Interviewer: The target is NAD(+) diphosphatase from Treponema.

Target sequence: MDYYIFRSKDLLVRKDSHALPDEKTWLALRESKSVCDIFSETPYAYTAALLQDGAVDENYELIPIRSYFAEHDETESARAARAKGMLAWRRTYNFCPSCASPLADDEKLSARNCTNCGAQFFPRIEPCVIVLVTKGDKLLLAKHRTRNQNIHTCIAGFIEIGESAEQAVVREVHEEVGIEIKDLRYVGSQGWPFPDQLMLGFRAEYESGDIRVQESELVEAKWFTRDALPPFPKQGSMGWRLITGVYG

Starting minibinder: MSRRMRIIGAIAVEQALRMARTPEMRARIEEHYEALRRRHPEHADLIRFYVGRDRFRRPLGALVALHRDARGRVVTLEVVEIPLDDFDIDV

In silico complex, binder last:
């Protein structure tokens, strides 16, 4: 049984090893009423909860879940991502969108049922694209105006209704940086629980145009060489995989 | 230029108050909620707090007064948007 205990975007782990809490620690947190929003999925062998405000046990610390992803393999990271995403979904999805009646957990499925009309709802998954655009040996990286302000990353955005992922890549690059691209290649995907994204990773080659940033979204966008990269996303993210070439 | 606002789901106002991280955020939600109840006294039990994100993925809330018609369908009577500066939307 794995215990995924969150405070905001941070995960409770041991200081010395960054291992998840053991059962003894879990039972102590429950006895002291230090956790809430407890949720278990038996087929997946985990329990998730929110850590209430207060001091953390001296042998434990809260780390950004991104740091956990950087330290663990894809399978372990996906388990933590599921726990976080399910907890976030259940915390925010309490009433039926059709009839406004309360929802209840399904007995078997990872779903919530309307207690009045019987409609069934599954965890939200938001499809997104993320693309590394290259111009020869240079990488197009951008700094967001309001998010991740201390790093540069790949161009990313939600897929809109009616689009293919490839169409979303072309549209996002055009809208945010004003250039044309070619030779799109899908390189992989990743669940990204902030709170419910599916990141579809692409590479593309520059075709034409001058960079014109969408100032409502970006502070800047520039071509960087690999020997002069700015601060960029941590290991374990699709942005890191694209920039370093692990998947492509 | 604007992409879209993303609605994540709906919660009770009491839960929204627990998710607010500061007294100022809680007071703002409660002030708007009480004003909305005064404008729609016959629908006070169908006020919901919708949780979402704006085009910059920042938390955005909306108090929504609803009406349930004779067929059990809901219609929106009024929406009050509340920027959520200190709100724990992710977990």
């Amino acid at each position: 049984m794995d215990y995924y205990i969150f405070r905001s975007k941070d995960l409770l782990v041991r200081k010395d090893s960054h291992a998840l809490p053991d059962e003894k620690t879990w039972l102590a947190l429950r006895e002291s009423k230090s956790v809430c929003d407890i949720f278990s999925e038996t087929p997946y062998a985990y329990t998730a909860a929110l850590l209430q405000d207060g001091a953390v046990d001296e042998n434990y610390e809260l780390i950004p879940i991104r740091s956990y992803f950087a330290e663990h393999d894809e399978t372990e990271s996906a388990r933590a991502a599921r726990a976080k995403g399910m907890l976030a979904w259940r915390r925010t999805y309490n009433f039926c969108p059709s009839c406004a009646s309360p929802l209840a957990d399904d007995e078997k499925l990872s779903a919530r049922n309307c207690t009045n009309c019987g409609a069934q709802f599954f965890p939200r998954i938001e499809p997104c694209v993320i693309v590394l655009v290259t111009k020869g040996d240079k990488l197009l990286l951008a700094k967001h105006r309001t998010r991740n302000q201390n790093i540069h990353t790949c161009i990313a955005g939600f897929i809109e209704i009616g689009e293919s992922a490839e169409q979303a890549v072309v549209r996002e690059v055009h809208e945010e940086v004003g250039i044309e691209i070619k030779d799109l290649r899908y390189v992989g995907s990743q669940g990204w629980p902030f709170p419910d994204q599916l990141m579809l990773g692409f590479r593309a080659e520059y075709e034409s145009g001058d960079i014109r940033v969408q100032e409502s979204e970006l502070v800047e966008a520039k071509w960087f060489t690999r020997d002069a990269l700015p601060p960029f996303p941590k290991q374990g993210s699709m942005g890191w995989r694209l920039i370093t070439g692990v998947y492509g | 230029m604007s992409r879209r606002m993303r609605i994540i789901g709906a919660i009770a106002v009491e839960q929204a108050l627990r998710m607010a991280r500061t007294p100022e955020m809680r007071a703002r939600i409660e002030e708007h909620y009480e004003a909305l109840r005064r404008r729609h006294p016959e629908h006070a039990d169908l006020i919901r707090f919708y949780v979402g994100r704006d085009r910059f993925r920042r938390p955005l809330g909306a108090l929504v007064a609803l009406h349930r018609d004779a067929r059990g369908r809901v219609v929106t009577l009024e929406v009050v948007e509340i920027p959520l500066d200190d709100f724990d939307i992710d977990v």

Designer: All structures and binding outcomes here are computed predictions, not measurements.

Interviewer: The first trial is Arg6Ala. On the binder's first strand, Arg6 forms a salt bridge with target Glu126 but sits near the target's positive Arg124. What is the impact on binding strength?

Designer: Predicted strength is essentially unaffected, so the starting design stays. Ala6 makes no lasting contact. Losing an attraction and a repulsion together may cancel out.

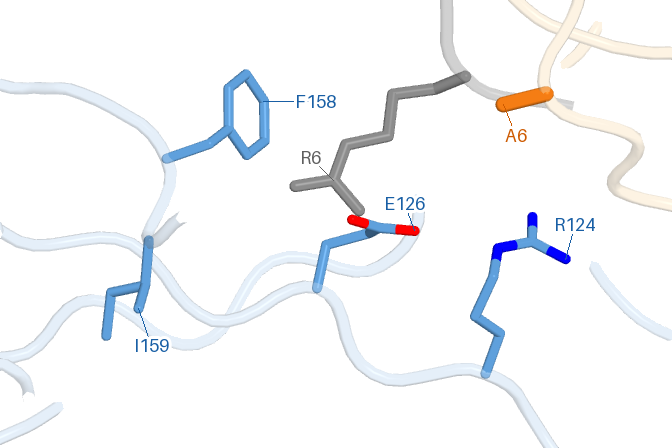
Arg6Ala, with the old side chain gray, the new one orange, and target Arg124, Glu126, Phe158 and Ile159 blue. The close-ups each come from a single predicted structure, whose polar contacts are dashed; the description keeps to bonds found in a majority of the models.

Interviewer: Next come Arg48Glu, Arg68Leu and Asp88Ile. Strand residue Arg48 rests against target Phe95 and hydrogen-bonds to the Ala100 backbone. Strand residue Arg68 bonds to the target's Cys99 backbone, and loop residue Asp88 pairs with target Arg91. Which direction does binding move?

Designer: Sharply downward in the prediction, with no reliable bound arrangement. Removing several polar contacts probably hurts, but no swap can be singled out.

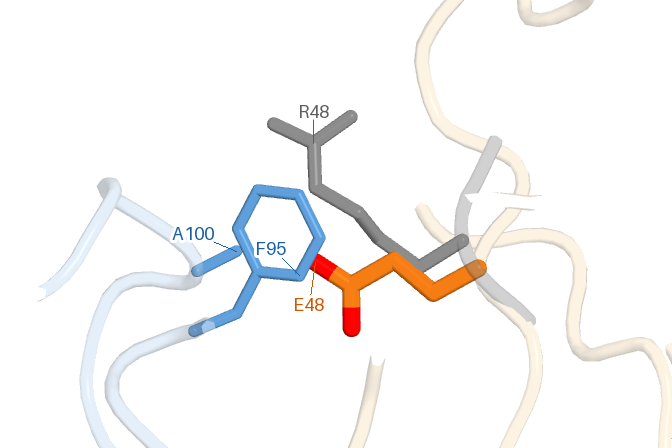
Arg48Glu beside target Phe95 and Ala100.

Interviewer: Phe87Met changes a binder loop residue with no stable target contact. Is binding increased, decreased or unchanged?

Designer: Increased, as modelled, making this the best design so far. Met87 makes no stable contact either, but the binder shifts: its Val51 and Ile89 meet target Thr92 in place of Ile8, and its Arg57 leaves the like-charged target Arg147. The benefit seems indirect.

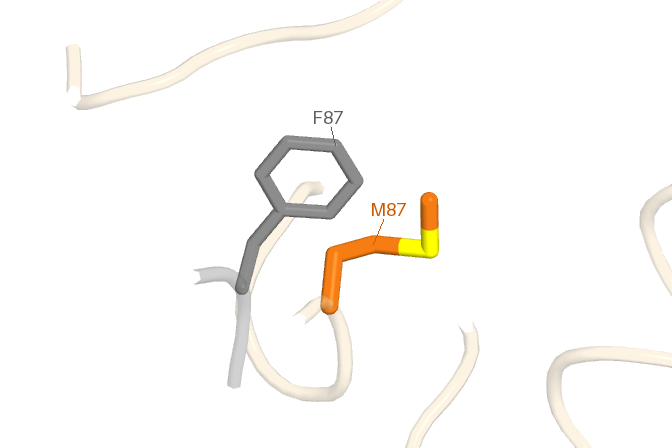
Phe87Met, with no target residue close enough to draw.

Interviewer: Imagine the best design so far with only Ser2Pro added, at a loop position with no persistent contact. How would affinity compare?

Designer: Predicted affinity is lower, so Ser2 stays. Pro2 doesn't engage the target. The binder's tail gains contacts, but its Val51 loses target Thr92, which might contribute to the decline.

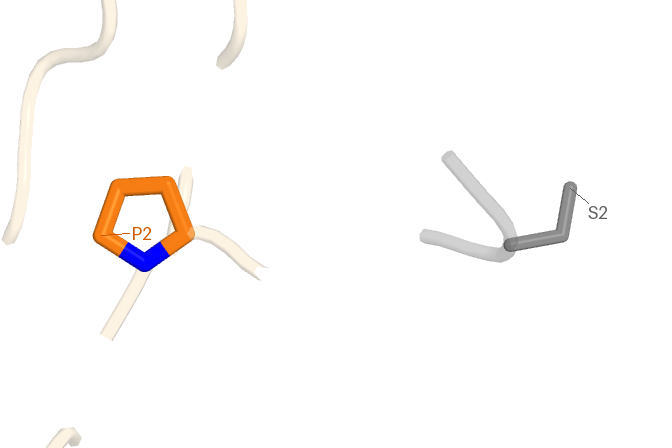
Ser2Pro, with the old binder laid onto the new pose and no target residue nearby.

Interviewer: Now Met19Gln, Arg48Trp and Asp90Ser. Helix residue Met19 leans on target Arg91, and Arg48 holds target Phe95 and Ala100. In the tail, Asp90 forms a salt bridge with target Lys84 and touches Pro195. Gain, loss or no change?

Designer: A large predicted loss, and the binder cannot be placed with confidence. Losing Arg48's hydrogen bond or Asp90's charge pairing could be responsible.

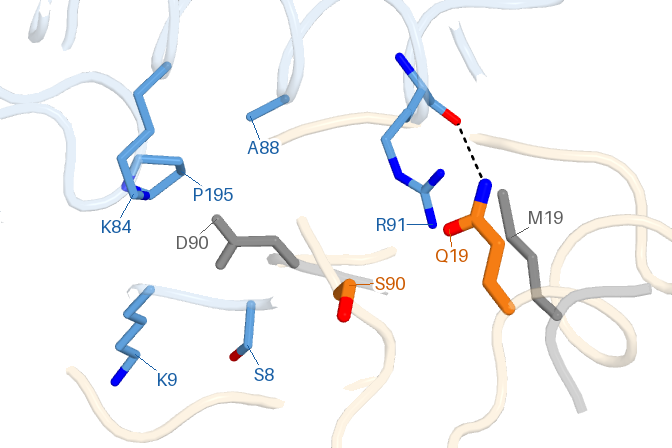
Asp90Ser and Met19Gln, with target residues including Lys84, Arg91 and Pro195.

Interviewer: Helix residue Gln15 only grazes target Arg91 and Asn94, and strand residue Val79 has no regular partner on the target. Do Gln15Glu and Val79Ala make a better binder?

Designer: Yes, by prediction, and both carry forward. Binder Arg73 and Val74 gain hydrogen bonds to target Ser98, the latter backbone to backbone. These may outweigh Glu15 lying near the target's negative Asp37, though neither swap can take the credit alone.

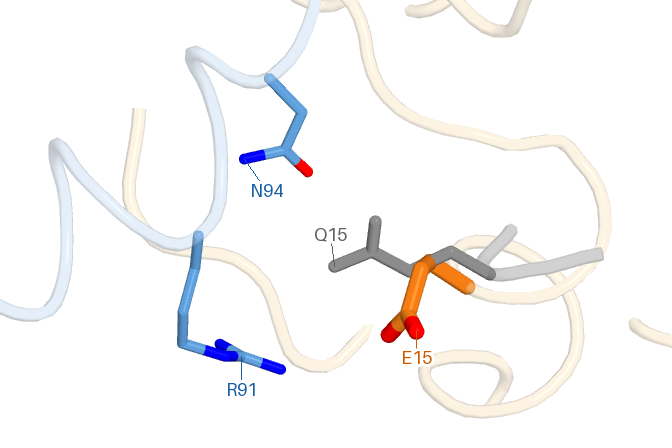
Gln15Glu beside target Arg91 and Asn94.

Interviewer: Met25, in the binder's second helix, has no lasting target contact. What does Met25Ala do to binding strength?

Designer: Computed strength is about the same, so Met25 stays. Alanine makes no contact either, suggesting this position matters little to the interface.

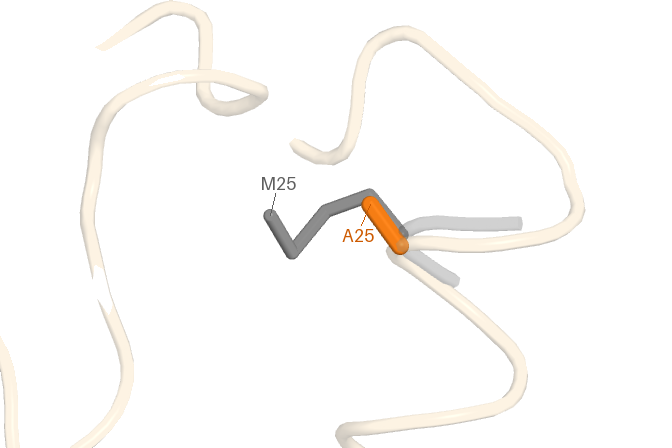
Met25Ala, with no target residue in range.

Interviewer: Take Ile11Ser, Val51Met and Arg68Pro, all on strands. Ile11 and Val51 sit against target Thr92, while Arg68 bonds to target Cys99. Which way does binding go?

Designer: Steeply downward, the prediction says. Met51 still reaches Thr92, but Ser11 only brushes the target and Pro68 loses the hydrogen bond. New contacts from binder Glu15 and Asp88 don't compensate. Serine offers less nonpolar surface, and proline may distort its strand, so either could contribute.

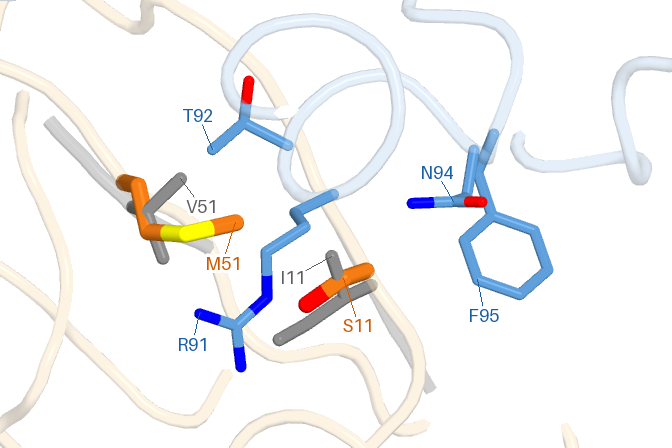
Ile11Ser and Val51Met among target Arg91, Thr92, Asn94 and Phe95.

Interviewer: How would you classify Ile7Glu with Met19Gln? Strand residue Ile7 has no firm contact, and Met19 lies against target Arg91.

Designer: Predicted binding is unchanged, so neither is kept. Glu7 makes a backbone hydrogen bond with target Arg124, and Gln19 stays against Arg91 while bonding to its backbone. Losses elsewhere, including binder Ile89's contact with target Thr92, may offset the gains.

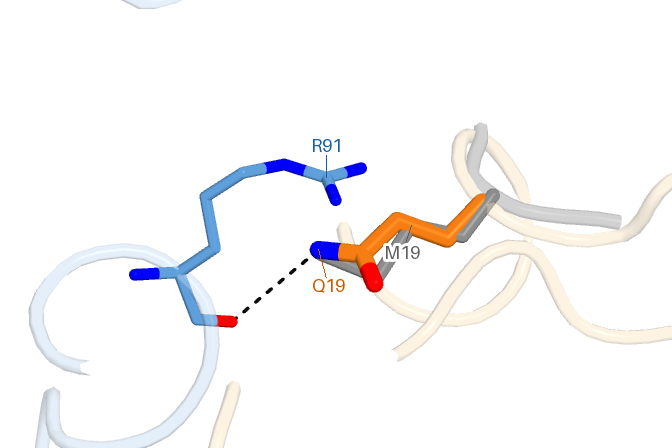
Met19Gln beside target Arg91.

Interviewer: Suppose the only difference is His67Arg, at a third-strand position that doesn't engage the target. How does affinity compare?

Designer: Modelled affinity is higher, and this becomes the best design so far. Arg67 has no stable contact either. Target Ser98 gains packing from binder Val74 but loses its bond to binder Arg73. The contacts don't clearly explain the improvement.

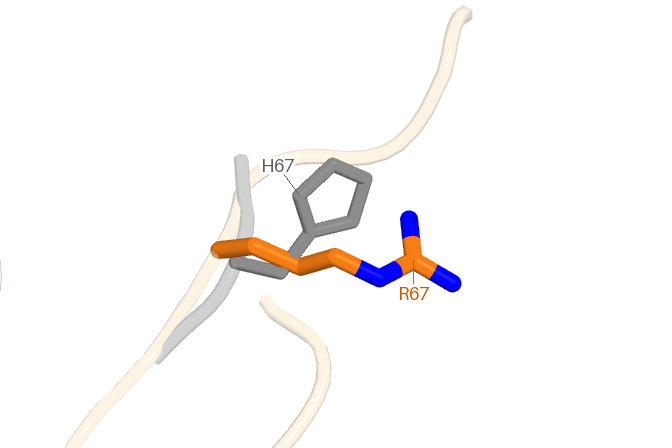
His67Arg, with no target residue near enough to show.

Interviewer: On the fourth strand, Val74 pairs backbones with target Ser98 and nestles against Ser98, Cys99 and Ala100. Gain, loss or no change from Val74Ala?

Designer: No predicted change, so valine stays. Ala74 retains the backbone bond and the Cys99 contact, suggesting the extra bulk is dispensable.

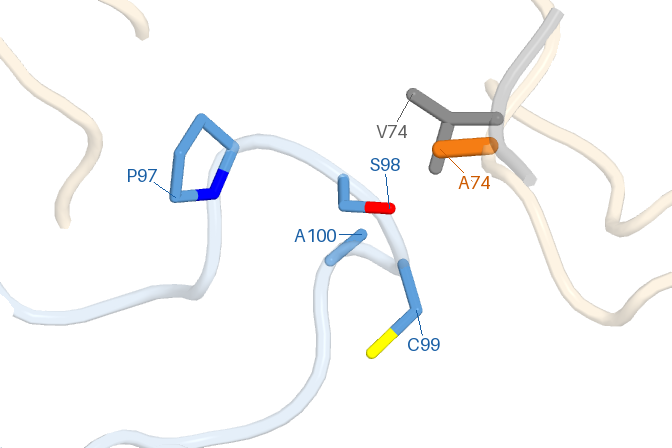
Val74Ala beside target Pro97, Ser98, Cys99 and Ala100.

Interviewer: Val74 holds that same loop, while first-strand Ala10 pairs backbones with target Thr92, Asn94 and Phe95 and rests against Phe95. Do Ala10Thr and Val74Ile improve the binder?

Designer: No, it is predicted to be no different, and neither is kept. Ile74 preserves valine's contacts. Thr10 loses the bond to Phe95 but keeps the rest, which apparently suffices.

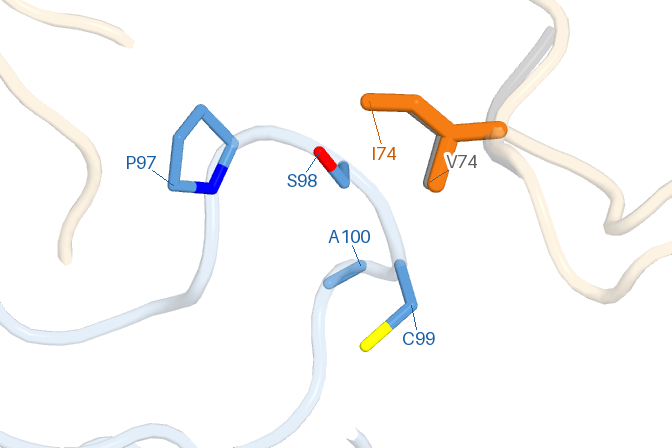
Val74Ile against target Pro97 through Ala100.

Interviewer: Consider the strand swaps Gly9Asn, Arg48Met and Val51Ser. Gly9 skims target Thr92 and Tyr93, Arg48 holds target Phe95 and Ala100, and Val51 meets Thr92. What happens to binding strength?

Designer: Predicted strength falls greatly, leaving no trustworthy pose. Crowding at position 9, a lost hydrogen bond at 48 and poorer packing at 51 are all plausible causes.

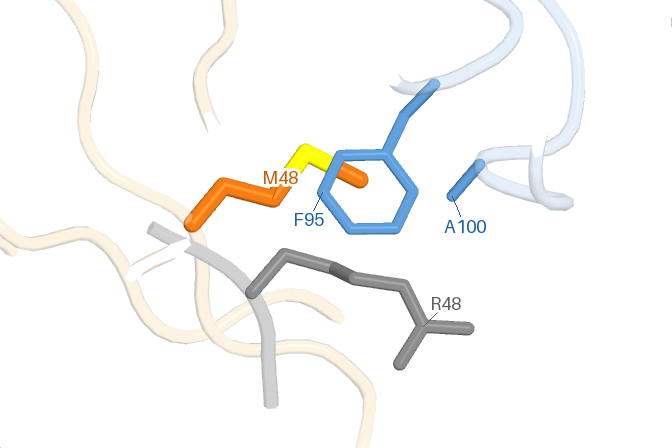
Arg48Met beside target Phe95 and Ala100.

Interviewer: Arg48Thr alone replaces that same partner of target Phe95 and Ala100. In which direction does binding move?

Designer: Far downward, as computed, so arginine stays. Thr48 hardly reaches Phe95, and the Ala100 bond is gone. Arginine probably supplies both the length to lie along the ring and a tip that donates hydrogen bonds. Its loss may also help explain the combined trials that replace it.

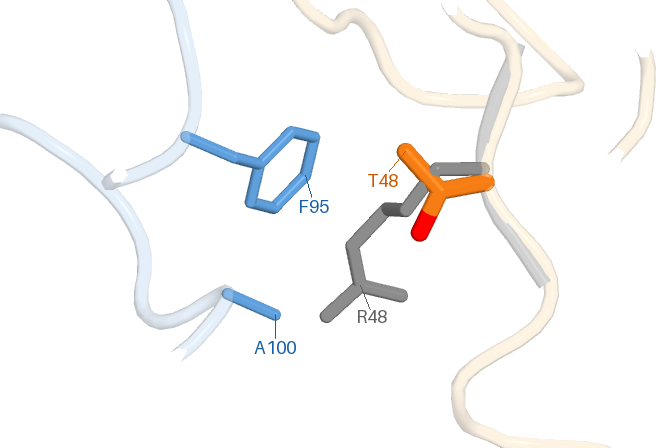
Arg48Thr beside target Phe95 and Ala100.

Interviewer: Now Ile7Pro, Val74Ala and Ile89Val. Ile7 has no firm contact, Val74 holds target Ser98 through Ala100, and tail residue Ile89 touches target Thr92. Is binding increased, decreased or unchanged?

Designer: Increased in the prediction, and all three are kept. Pro7 makes no lasting contact, Ala74 keeps its backbone bond, and Val89 only grazes Thr92. Binder Arg68 gains a hydrogen bond to target Ser101, which may help. Val74Ala alone is neutral, so the gain presumably involves one or both of the others.

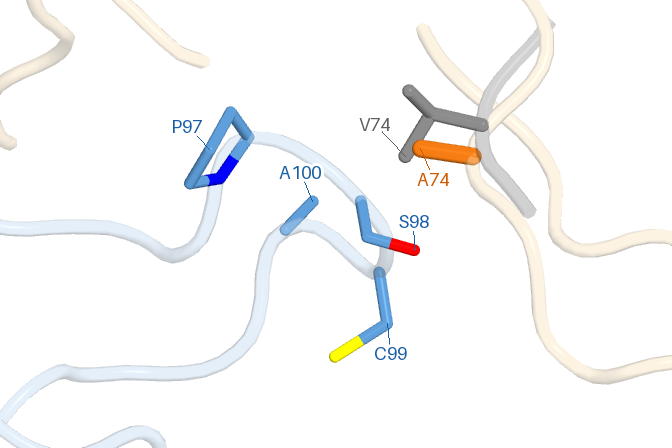
Val74Ala with target Pro97 through Ala100.

Interviewer: Which design is best overall?

Designer: That one, predicted to be far better than the start. It carries Ile7Pro, Gln15Glu, His67Arg, Val74Ala, Val79Ala, Phe87Met and Ile89Val.

Final sequence: MSRRMRPIGAIAVEEALRMARTPEMRARIEEHYEALRRRHPEHADLIRFYVGRDRFRRPLGALVALRRDARGRAVTLEAVEIPLDDMDVDV

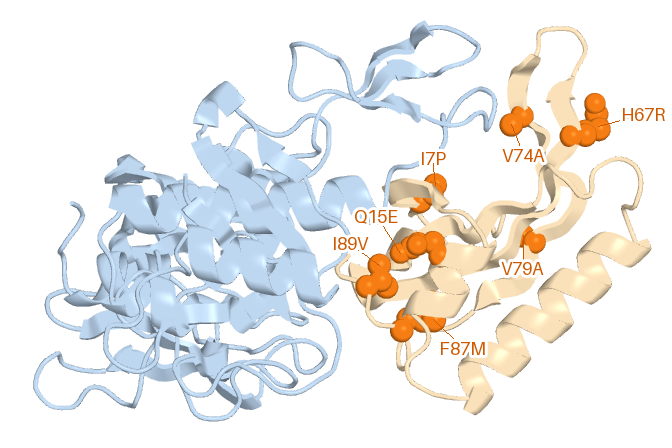
The final complex, with the target pale blue, the binder pale orange and the changed side chains as orange spheres.

Interviewer: What does this target want from a binder?

Designer: The predictions favor a grip on target Arg91 through Ser101. Binder positions 10 and 74 supply backbone hydrogen bonds, and alanine suffices at both. Arg48 has the clearest support, lying against target Phe95 and bonding to Ala100, while binder Arg68 bonds to the same loop.

The favored design also sets nonpolar Ile11 and Val51 against target Thr92, and Ala12 against Phe95. Its Arg53 and Arg57 pair with target Glu126, and its Asp90 with target Lys84, though no trial isolates these contacts.

Positions without direct contacts matter too: the predictions favor methionine at 87 and arginine at 67, but not proline at 2. Above all, they argue against replacing Arg48 or stripping several interface side chains of their packing and hydrogen bonds at once.